Designing a nanobody against a bacterial dTTP/UTP pyrophosphatase

A lysine, long, flexible and positively charged, projected from a helix at the chosen site on a bacterial dTTP/UTP pyrophosphatase. The site also took in a loop, a strand and a second helix of this target.

The target sequence was: MSSTPIILASASHRRLDLLKQLGLSVATLNTDIDESKLRAESPQAYAVRMAKEKMNVAEGLCNDSPAILITADTIVVCDNRVIHKPRVKESGLDALLCLSNREHSVFSAVMVSDGRKSEQVLVESKVTFREISIREASAYWRSGEPIGKAGGYAIQGKGAVFITNICGSYSCVMGLPLYETALMLKKFNIDCILDMK

The starting nanobody was: QVQLQESGGGLVQAGGSLRLSCAVSGSLSSISGVGWYRQAPGKQREFVASITSGGGTVYRDSVKGRFTISRDNAKNTVYLQMNSLKPEDTAVYYCNAQKSDPGRRGFSTNYWGQGTQVTVSS

Here is the predicted structure of the unmutated complex.
């Protein structure tokens, strides 16, 4: 029946907006986990583990209430190193200058669960930046956009002007790969196209 | 379909050791990793350790140096050797296997065991 709620267990407004793009009515739930990467853990394994640990928390918070839960984690990887969310100018400039004039990977991990079964995916998209000057990086930091963004940029904002090419999907780079998410939701009897409202 | 059977839990004094086993059976192709999670009363399930099909291992910081994950491919069994146990290690320990979907690139399914209780007394 159509009474089963869909809950996005994420604080990301970008992911909420992406799910609304699919025409879904979605409640939100915040998870608070230790997001530290473990030594010897690959970036890919890290992203998958983050989505899974967020799901563990979300399932515990929903207990026995029927719900379809969605968790995700998004990381930017260059030179096999995770470029974390900058909190200060120095980190933000370092992130952009590291990514300048080269290709990097964005990995988005997504997990969908109804408490009995779960589906998960790891999606990679490759993003190429043009050369970015120190002056440009400083101006971009002053805009406030890079604060709290994986890799120190937002594809849906002014950060778009640095991007010359994407191999993959825009939604993966934004933080929730919509094609793969829709495929997973279909396993839970949600058809984003046929169930249009 | 993959089945996971945990064993080896029990009651042990602080400073002691236990060895957990996870026997993996069923459709074993494309298993990319096997790991251990634990859940203490009133807490969320948390990652402990994992081993990939290629042999790479990862440990939660609080157990690194005390716990060792290993695999016996002939028996399709993954072990968690737990040494220098502390009361805060008390939990139900769950085995998790991740199986890659051969028909859908990047997708996988998680399988969980029923869990085995580890109790560390002070």
């Amino acid at each position: 029946m159509s009474s089963t709620p869909i809950i996005l267990a994420s604080a990301s407004h970008r992911r909420l907006d992406l799910l609304k793009q699919l025409g879904l009515s979605v409640a939100t739930l915040n998870t608070d986990i230790d997001e530290s990467k473990l030594r010897a853990e690959s970036p890919q394994a890290y992203a998958v583990r983050m989505a899974k640990e967020k799901m563990n928390v979300a399932e515990g918070l929903c207990n026995d209430s029927p719900a379809i839960l969605i968790t995700a984690d998004t990381i930017v990887v260059c030179d096999n190193r995770v470029i974390h969310k900058p909190r200060v100018k120095e980190s933000g400039l370092d992130a952009l200058l590291c990514l300048s004039n080269r290709e990097h990977s964005v990995f988005s991990a997504v997990m969908v669960s109804d408490g009995r079964k779960s589906e998960q995916v790891l999606v990679e998209s490759k993003v190429t930046f043009r050369e970015i000057s120190i002056r440009e990086a400083s101006a971009y930091w002053r805009s406030g956009e890079p604060i709290g963004k994986a890799g120190g940029y937002a594809i849906q904002g002014k950060g778009a002007v640095f991007i010359t090419n994407i191999c993959g999907s825009y939604s993966c780079v934004m933080g929730l790969p919509l094609y793969e998410t829709a495929l997973m939701l279909k396993k839970f009897n949600i058809d984003c196209i046929l169930d249009m409202k | 379909q993959v089945q996971l059977q945990e064993s080896g839990g029990g009651l042990v004094q602080a400073g002691g050791s236990l060895r957990l086993s996870c026997a993996v059976s069923g459709s074993l192709s494309s298993i990319s990793g096997v790991g251990w999670y634990r859940q203490a009363p009133g807490k969320q399930r948390e990652f402990v350790a994992s081993i990939t099909s290629g042999g790479g291992t990862v440990y939660r910081d609080s157990v690194k140096g005390r716990f060792t994950i290993s695999r016996d491919n002939a028996k399709n069994t993954v072990y968690l050797q737990m040494n220098s146990l502390k009361p805060e290690d008390t939990a139900v320990y769950y085995c998790n296997a991740q199986k890659s979907d051969p028909g859908r690139r990047g997708f996988s399914t998680n399988y969980w065991g029923q869990g085995t209780q580890v109790t560390v007394s002070s």

All structures and binding outcomes here were predictions drawn from a modelled interface, and none was measured. Residues were numbered sequentially along each chain, not by an antibody convention.

The lysine was target K52. In the starting model, binder Y37 lay against it, while binder N96 and N110 hydrogen-bonded to it. The binder's CDR3 ran along the target strand, its G106 and S108 pairing backbone to backbone with target L122 and Q120. Between them, binder F107 rested on target V121, E180, L183 and M184. In CDR2, binder V58 met the target loop at L38 and E41. Each mutant was compared with its parent, the best design up to that point.

With F107→K, the binder was predicted to grip the target far worse. The phenyl ring had covered a largely hydrophobic patch, and the lysine mutant could not be placed on the target with confidence. Trading that ring for a flexible, charged chain probably removed an anchor.

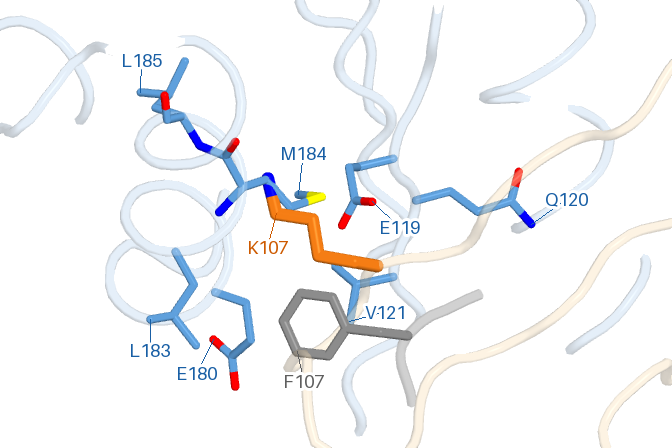
Binder F107→K laid onto the parent's pose, with the old side chain gray, the new one orange and target residues, including V121, E180, L183 and M184, blue. Throughout, dashed lines are the polar contacts of just the one model drawn; some don't hold up in repeat predictions, and the text doesn't count them.

The F107→R mutant looked, in the model, like a far worse binder than the parent. Arginine could in principle have paired with target E180, but no reliable pose emerged. The nonpolar target residues V121, L183 and M184 presumably made poor company for a charge.

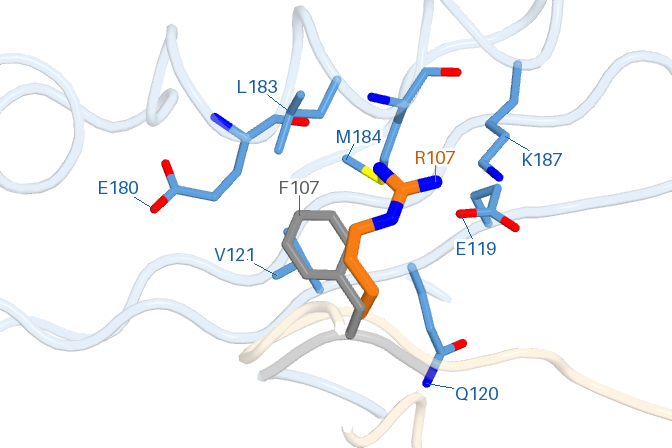
Binder F107→R laid onto the parent's pose, near target V121, E180, L183 and M184.

The F107→Y edit severely compromised predicted affinity. Tyrosine kept the ring and added only a hydroxyl, yet its pose was also uncertain. The patch may have lacked room or a hydrogen-bond partner for that group, although there were no dependable contacts to check this against.

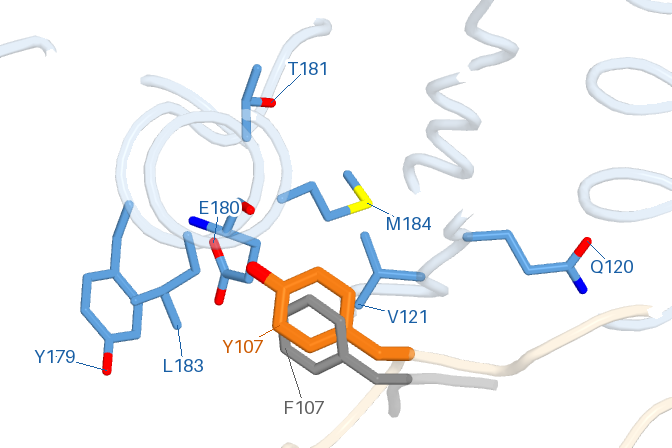
Binder F107→Y laid onto the parent's pose, near target V121, Y179, E180, L183 and M184.

With Q98→E in CDR3, the binder was expected to grip the target better. Glutamine had hydrogen-bonded to target Q120. Glutamate, nearly the same shape, kept that bond and added a salt bridge to target K52, the likely source of the gain. Binder V58 also picked up contact with target A40. This mutant became the parent.

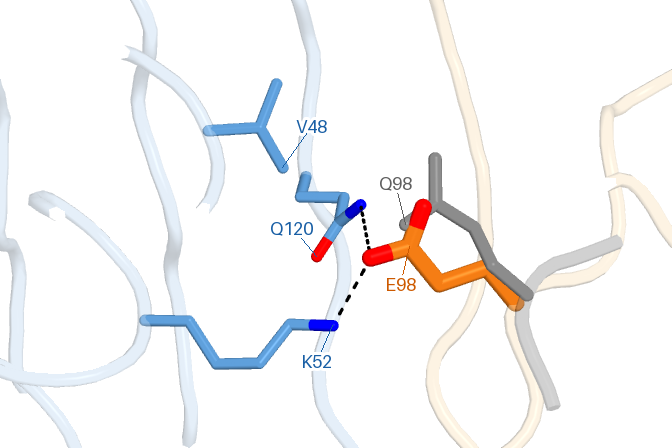
Binder Q98→E with target V48, K52 and Q120.

The N110→D mutant came out of the modelling as a worse binder than the parent. Asparagine had hydrogen-bonded to target K52 and Q120 and touched target M111. Aspartate kept the Q120 and M111 contacts and formed a salt bridge with K52, while binder V58 lost target A40. With binder E98 already on that lysine, another carboxylate perhaps cost more in lost hydration and repulsion than it returned.

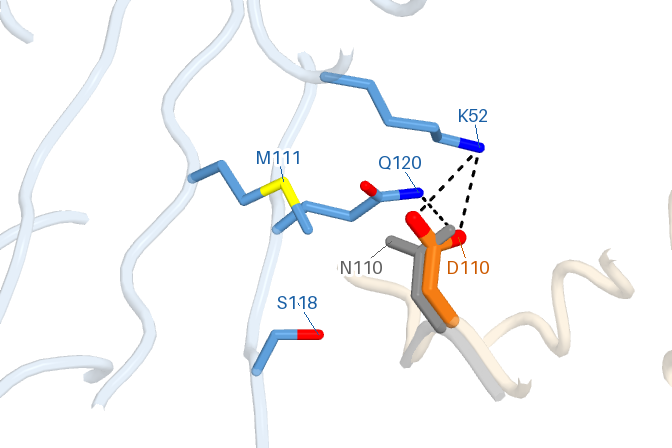
Binder N110→D with target K52, M111, S118 and Q120.

The V58→H edit sharply lowered computed affinity. Valine had nestled against target L38, A40 and E41, whereas histidine reached only E41. The larger, more polar ring apparently could not reproduce the nonpolar fit against this loop.

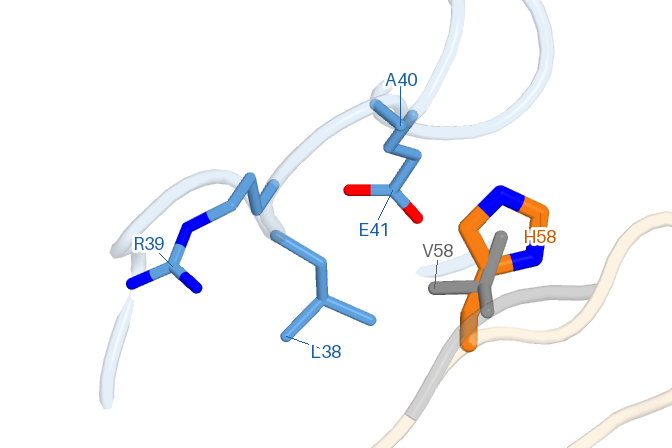
Binder V58→H with target L38, R39, A40 and E41.

With F107→E, the modelled grip was far weaker. Glutamate still touched target V121 but lost E180, L183 and M184. Elsewhere, binder T109 gained target E119, and binder V58 lost target A40. A carboxylate was probably doubly unsuited here, facing both nonpolar side chains and the like charge of target E180.

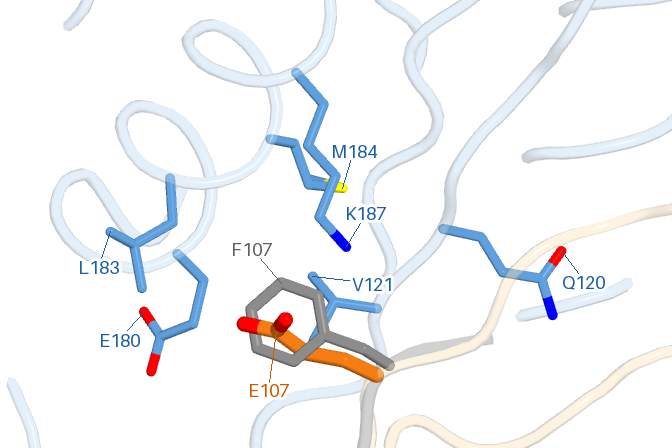
Binder F107→E with target V121, E180, L183 and M184.

The S108→N mutant was predicted to be a much poorer binder than the parent. The backbone bond to target Q120 survived, but serine's side-chain hydrogen bond to that residue gave way to simple contact, and binder V58 lost target A40. The bulkier amide may have fitted awkwardly beside the paired strands, though these modest changes did not fully explain so large a drop.

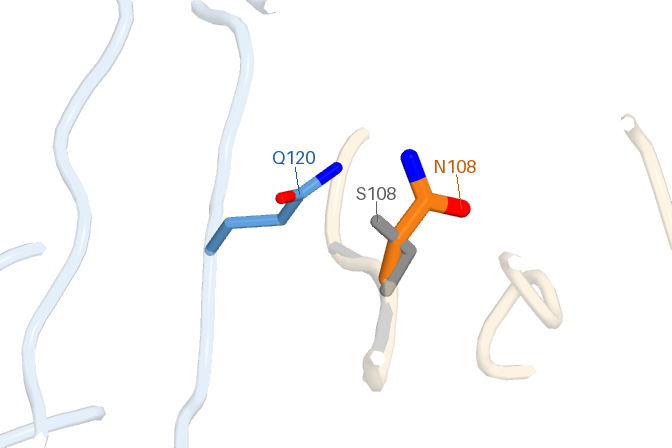
Binder S108→N with target Q120.

The T57→M edit in CDR2 left predicted affinity about the same. Both side chains only grazed target A40, so the extra length seemed to find nothing to hold. Binder V58 lost its A40 contact here too, which suggested that this contact mattered little. The edit was not kept.

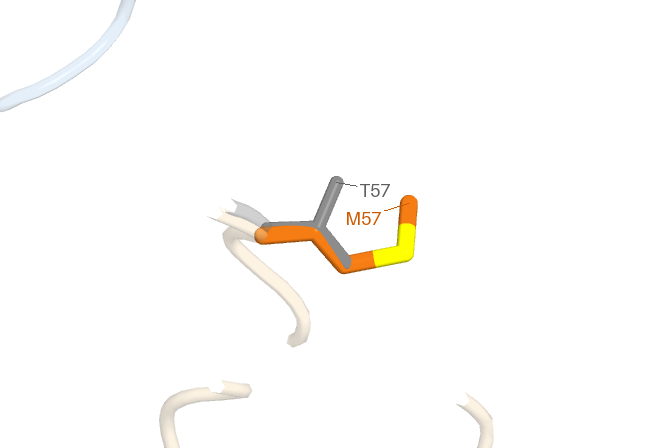
Binder T57→M, with no target residue close enough to be drawn.

With S108→A, the binder was computed to grip the target better. Alanine gave up the side-chain hydrogen bond to target Q120 but lay against that residue and kept the backbone bond. Binder T109 now touched target E119, and binder N110 gained a backbone bond with target S118, while binder V58 lost target A40. A small methyl group may have let CDR3 pair further along the strand. The new parent carried E98 and A108.

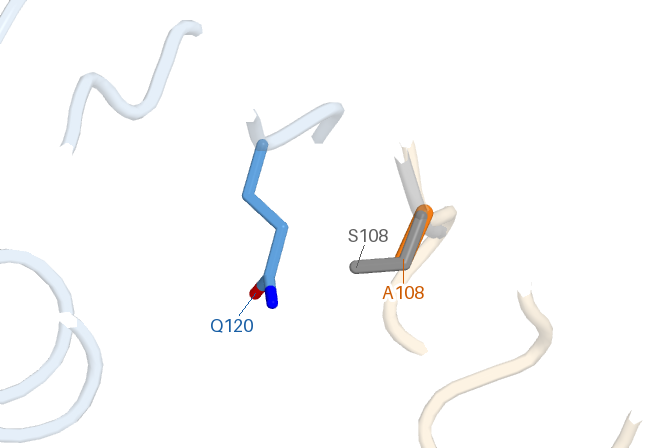
Binder S108→A with target Q120.

The G33→L mutant looked like a better binder than the parent in the prediction. Neither residue at this CDR1 position made lasting contact with the target, so any effect was presumably indirect, perhaps through stiffening or supporting the binder's loops. Binder N96, E98 and N110 gained packing against target K52, Q120 and S118, respectively, while binder R45 no longer lay against target N56. L33 was carried forward with E98 and A108.

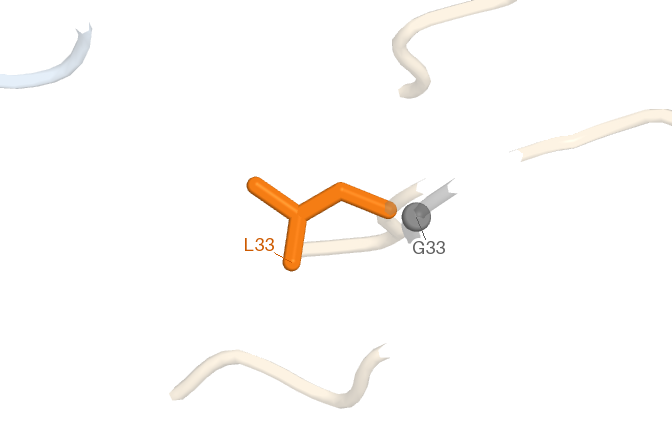
Binder G33→L, with no target residue near enough to be drawn.

The A108→S edit reduced expected affinity. Like alanine, serine touched target Q120 and bonded to its backbone, but its earlier side-chain hydrogen bond did not return. Binder N110 lost its packing against target S118, while binder R45 regained target N56. This reversal supported the inference that a small nonpolar side chain suited position 108.

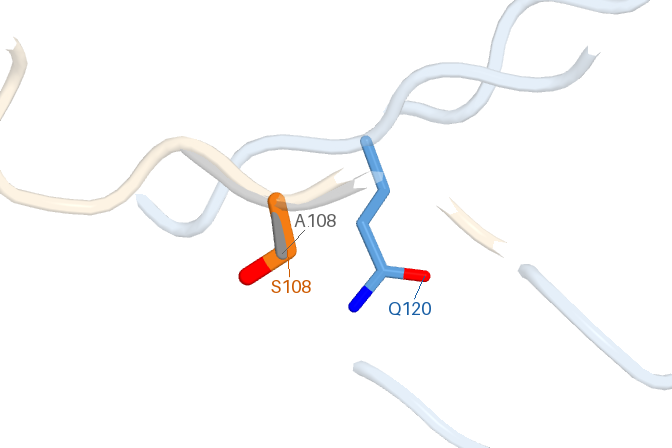
Binder A108→S with target Q120.

With E98→Q, the binder was predicted to hold the target far less well. Glutamate had lain against target K52 and Q120, forming a salt bridge with the former and a hydrogen bond with the latter. The neutral amide yielded no trustworthy pose. This pointed again to the charge, although the contacts did not explain why removing it cost more than adding it had gained.

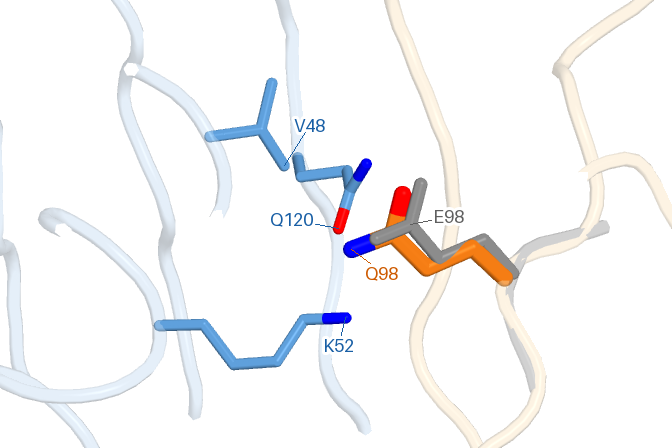
Binder E98→Q laid onto the parent's pose, near target V48, K52 and Q120.

The T57→N mutant was modelled as neither a better nor a worse binder than the parent. Asparagine, like threonine, merely brushed target A40. Binder R45 and V58 gained contact with target N56 and A40, respectively, to no evident benefit, and the parent stayed.

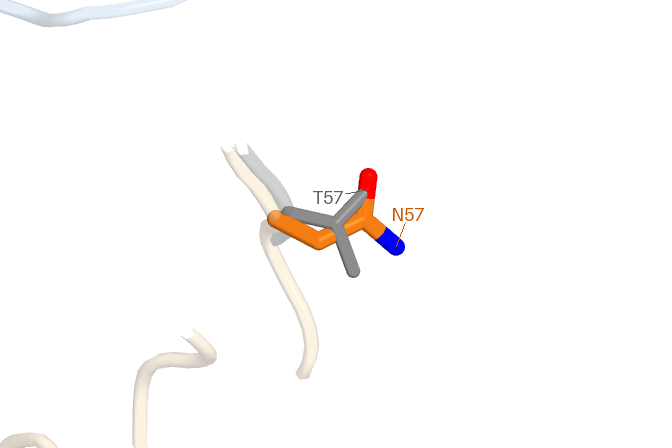
Binder T57→N, with no target residue close enough to appear.

The D101→N edit in CDR3 spared computed affinity. Both residues scarcely reached target K187, so the aspartate's charge had probably contributed little, unlike that of the closely paired binder E98. Binder R45 again met target N56, and the edit was not kept.

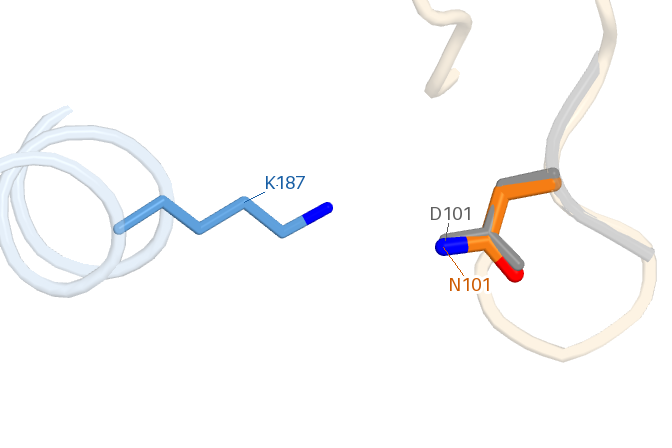
Binder D101→N with target K187.

With V58→Y, the expected grip was far worse. Valine had touched target L38 and E41, whereas tyrosine touched A40 and E41, and binder R45 regained target N56. Both tyrosine and histidine had thus lost target L38, suggesting that a compact aliphatic side chain fitted against this leucine where a ring did not.

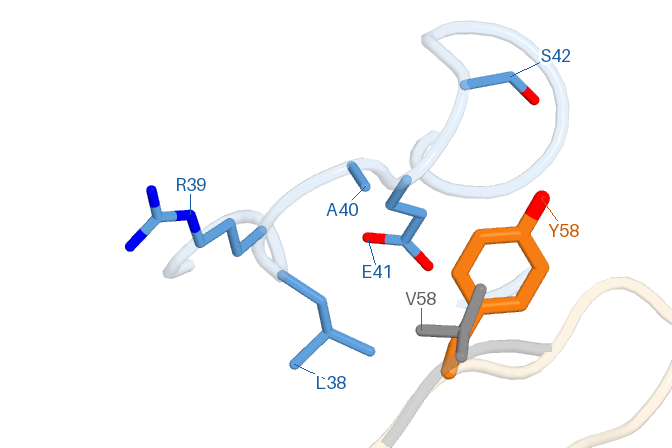
Binder V58→Y with target L38, R39, A40, E41 and S42.

The N110→V mutant was predicted to bind about as well as the parent. Valine kept the contact with target M111 and the backbone bond to target S118, though it no longer packed against S118, and it touched target Q120 without a hydrogen bond. Binder E98 lost its packing against Q120, and binder R45 regained target N56. The amide thus seemed dispensable in this parent, but the edit was not carried forward.

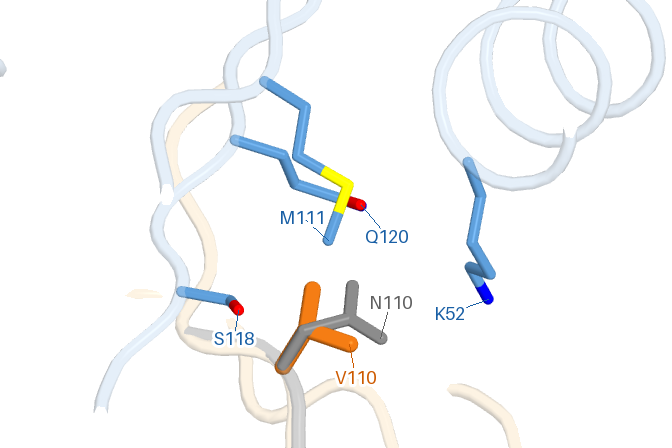
Binder N110→V with target K52, M111, S118 and Q120.

The best design combined G33→L, Q98→E and S108→A. Its interface was modelled with confidence, and it was predicted to bind far better than the starting nanobody.

Its sequence was: QVQLQESGGGLVQAGGSLRLSCAVSGSLSSISLVGWYRQAPGKQREFVASITSGGGTVYRDSVKGRFTISRDNAKNTVYLQMNSLKPEDTAVYYCNAEKSDPGRRGFATNYWGQGTQVTVSS

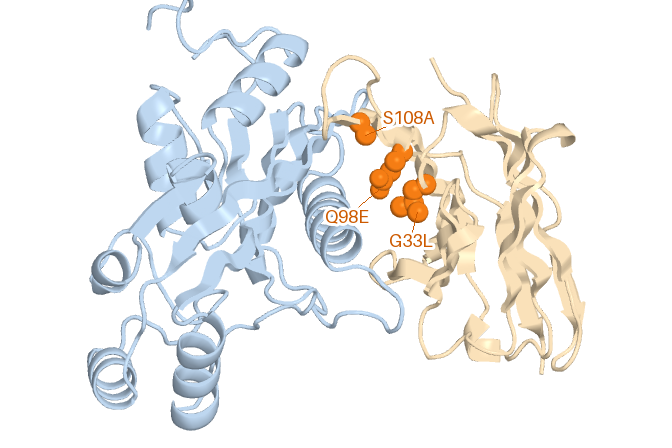
The final complex, with the target pale blue, the binder pale orange and the side chains that differ from the start as orange spheres.

Against this target, the predictions favored a CDR3 paired backbone to backbone with the strand from S118 to L122. They favored phenylalanine at binder position 107, over target V121, L183 and M184, and glutamate at binder 98, reaching target K52 and Q120. Alanine did best of the residues tried at binder 108, and valine at binder 58, where it met target L38. Leucine at binder 33 helped without steady contact of its own, while binder positions 57 and 101 were indifferent to the edits tried.

The predictions disfavored a charge or an added hydroxyl at binder 107, rings at 58, polar side chains at 108 and loss of the charge at 98. Binder position 110 accepted neutral asparagine or valine, but aspartate fared worse there despite forming a salt bridge with target K52.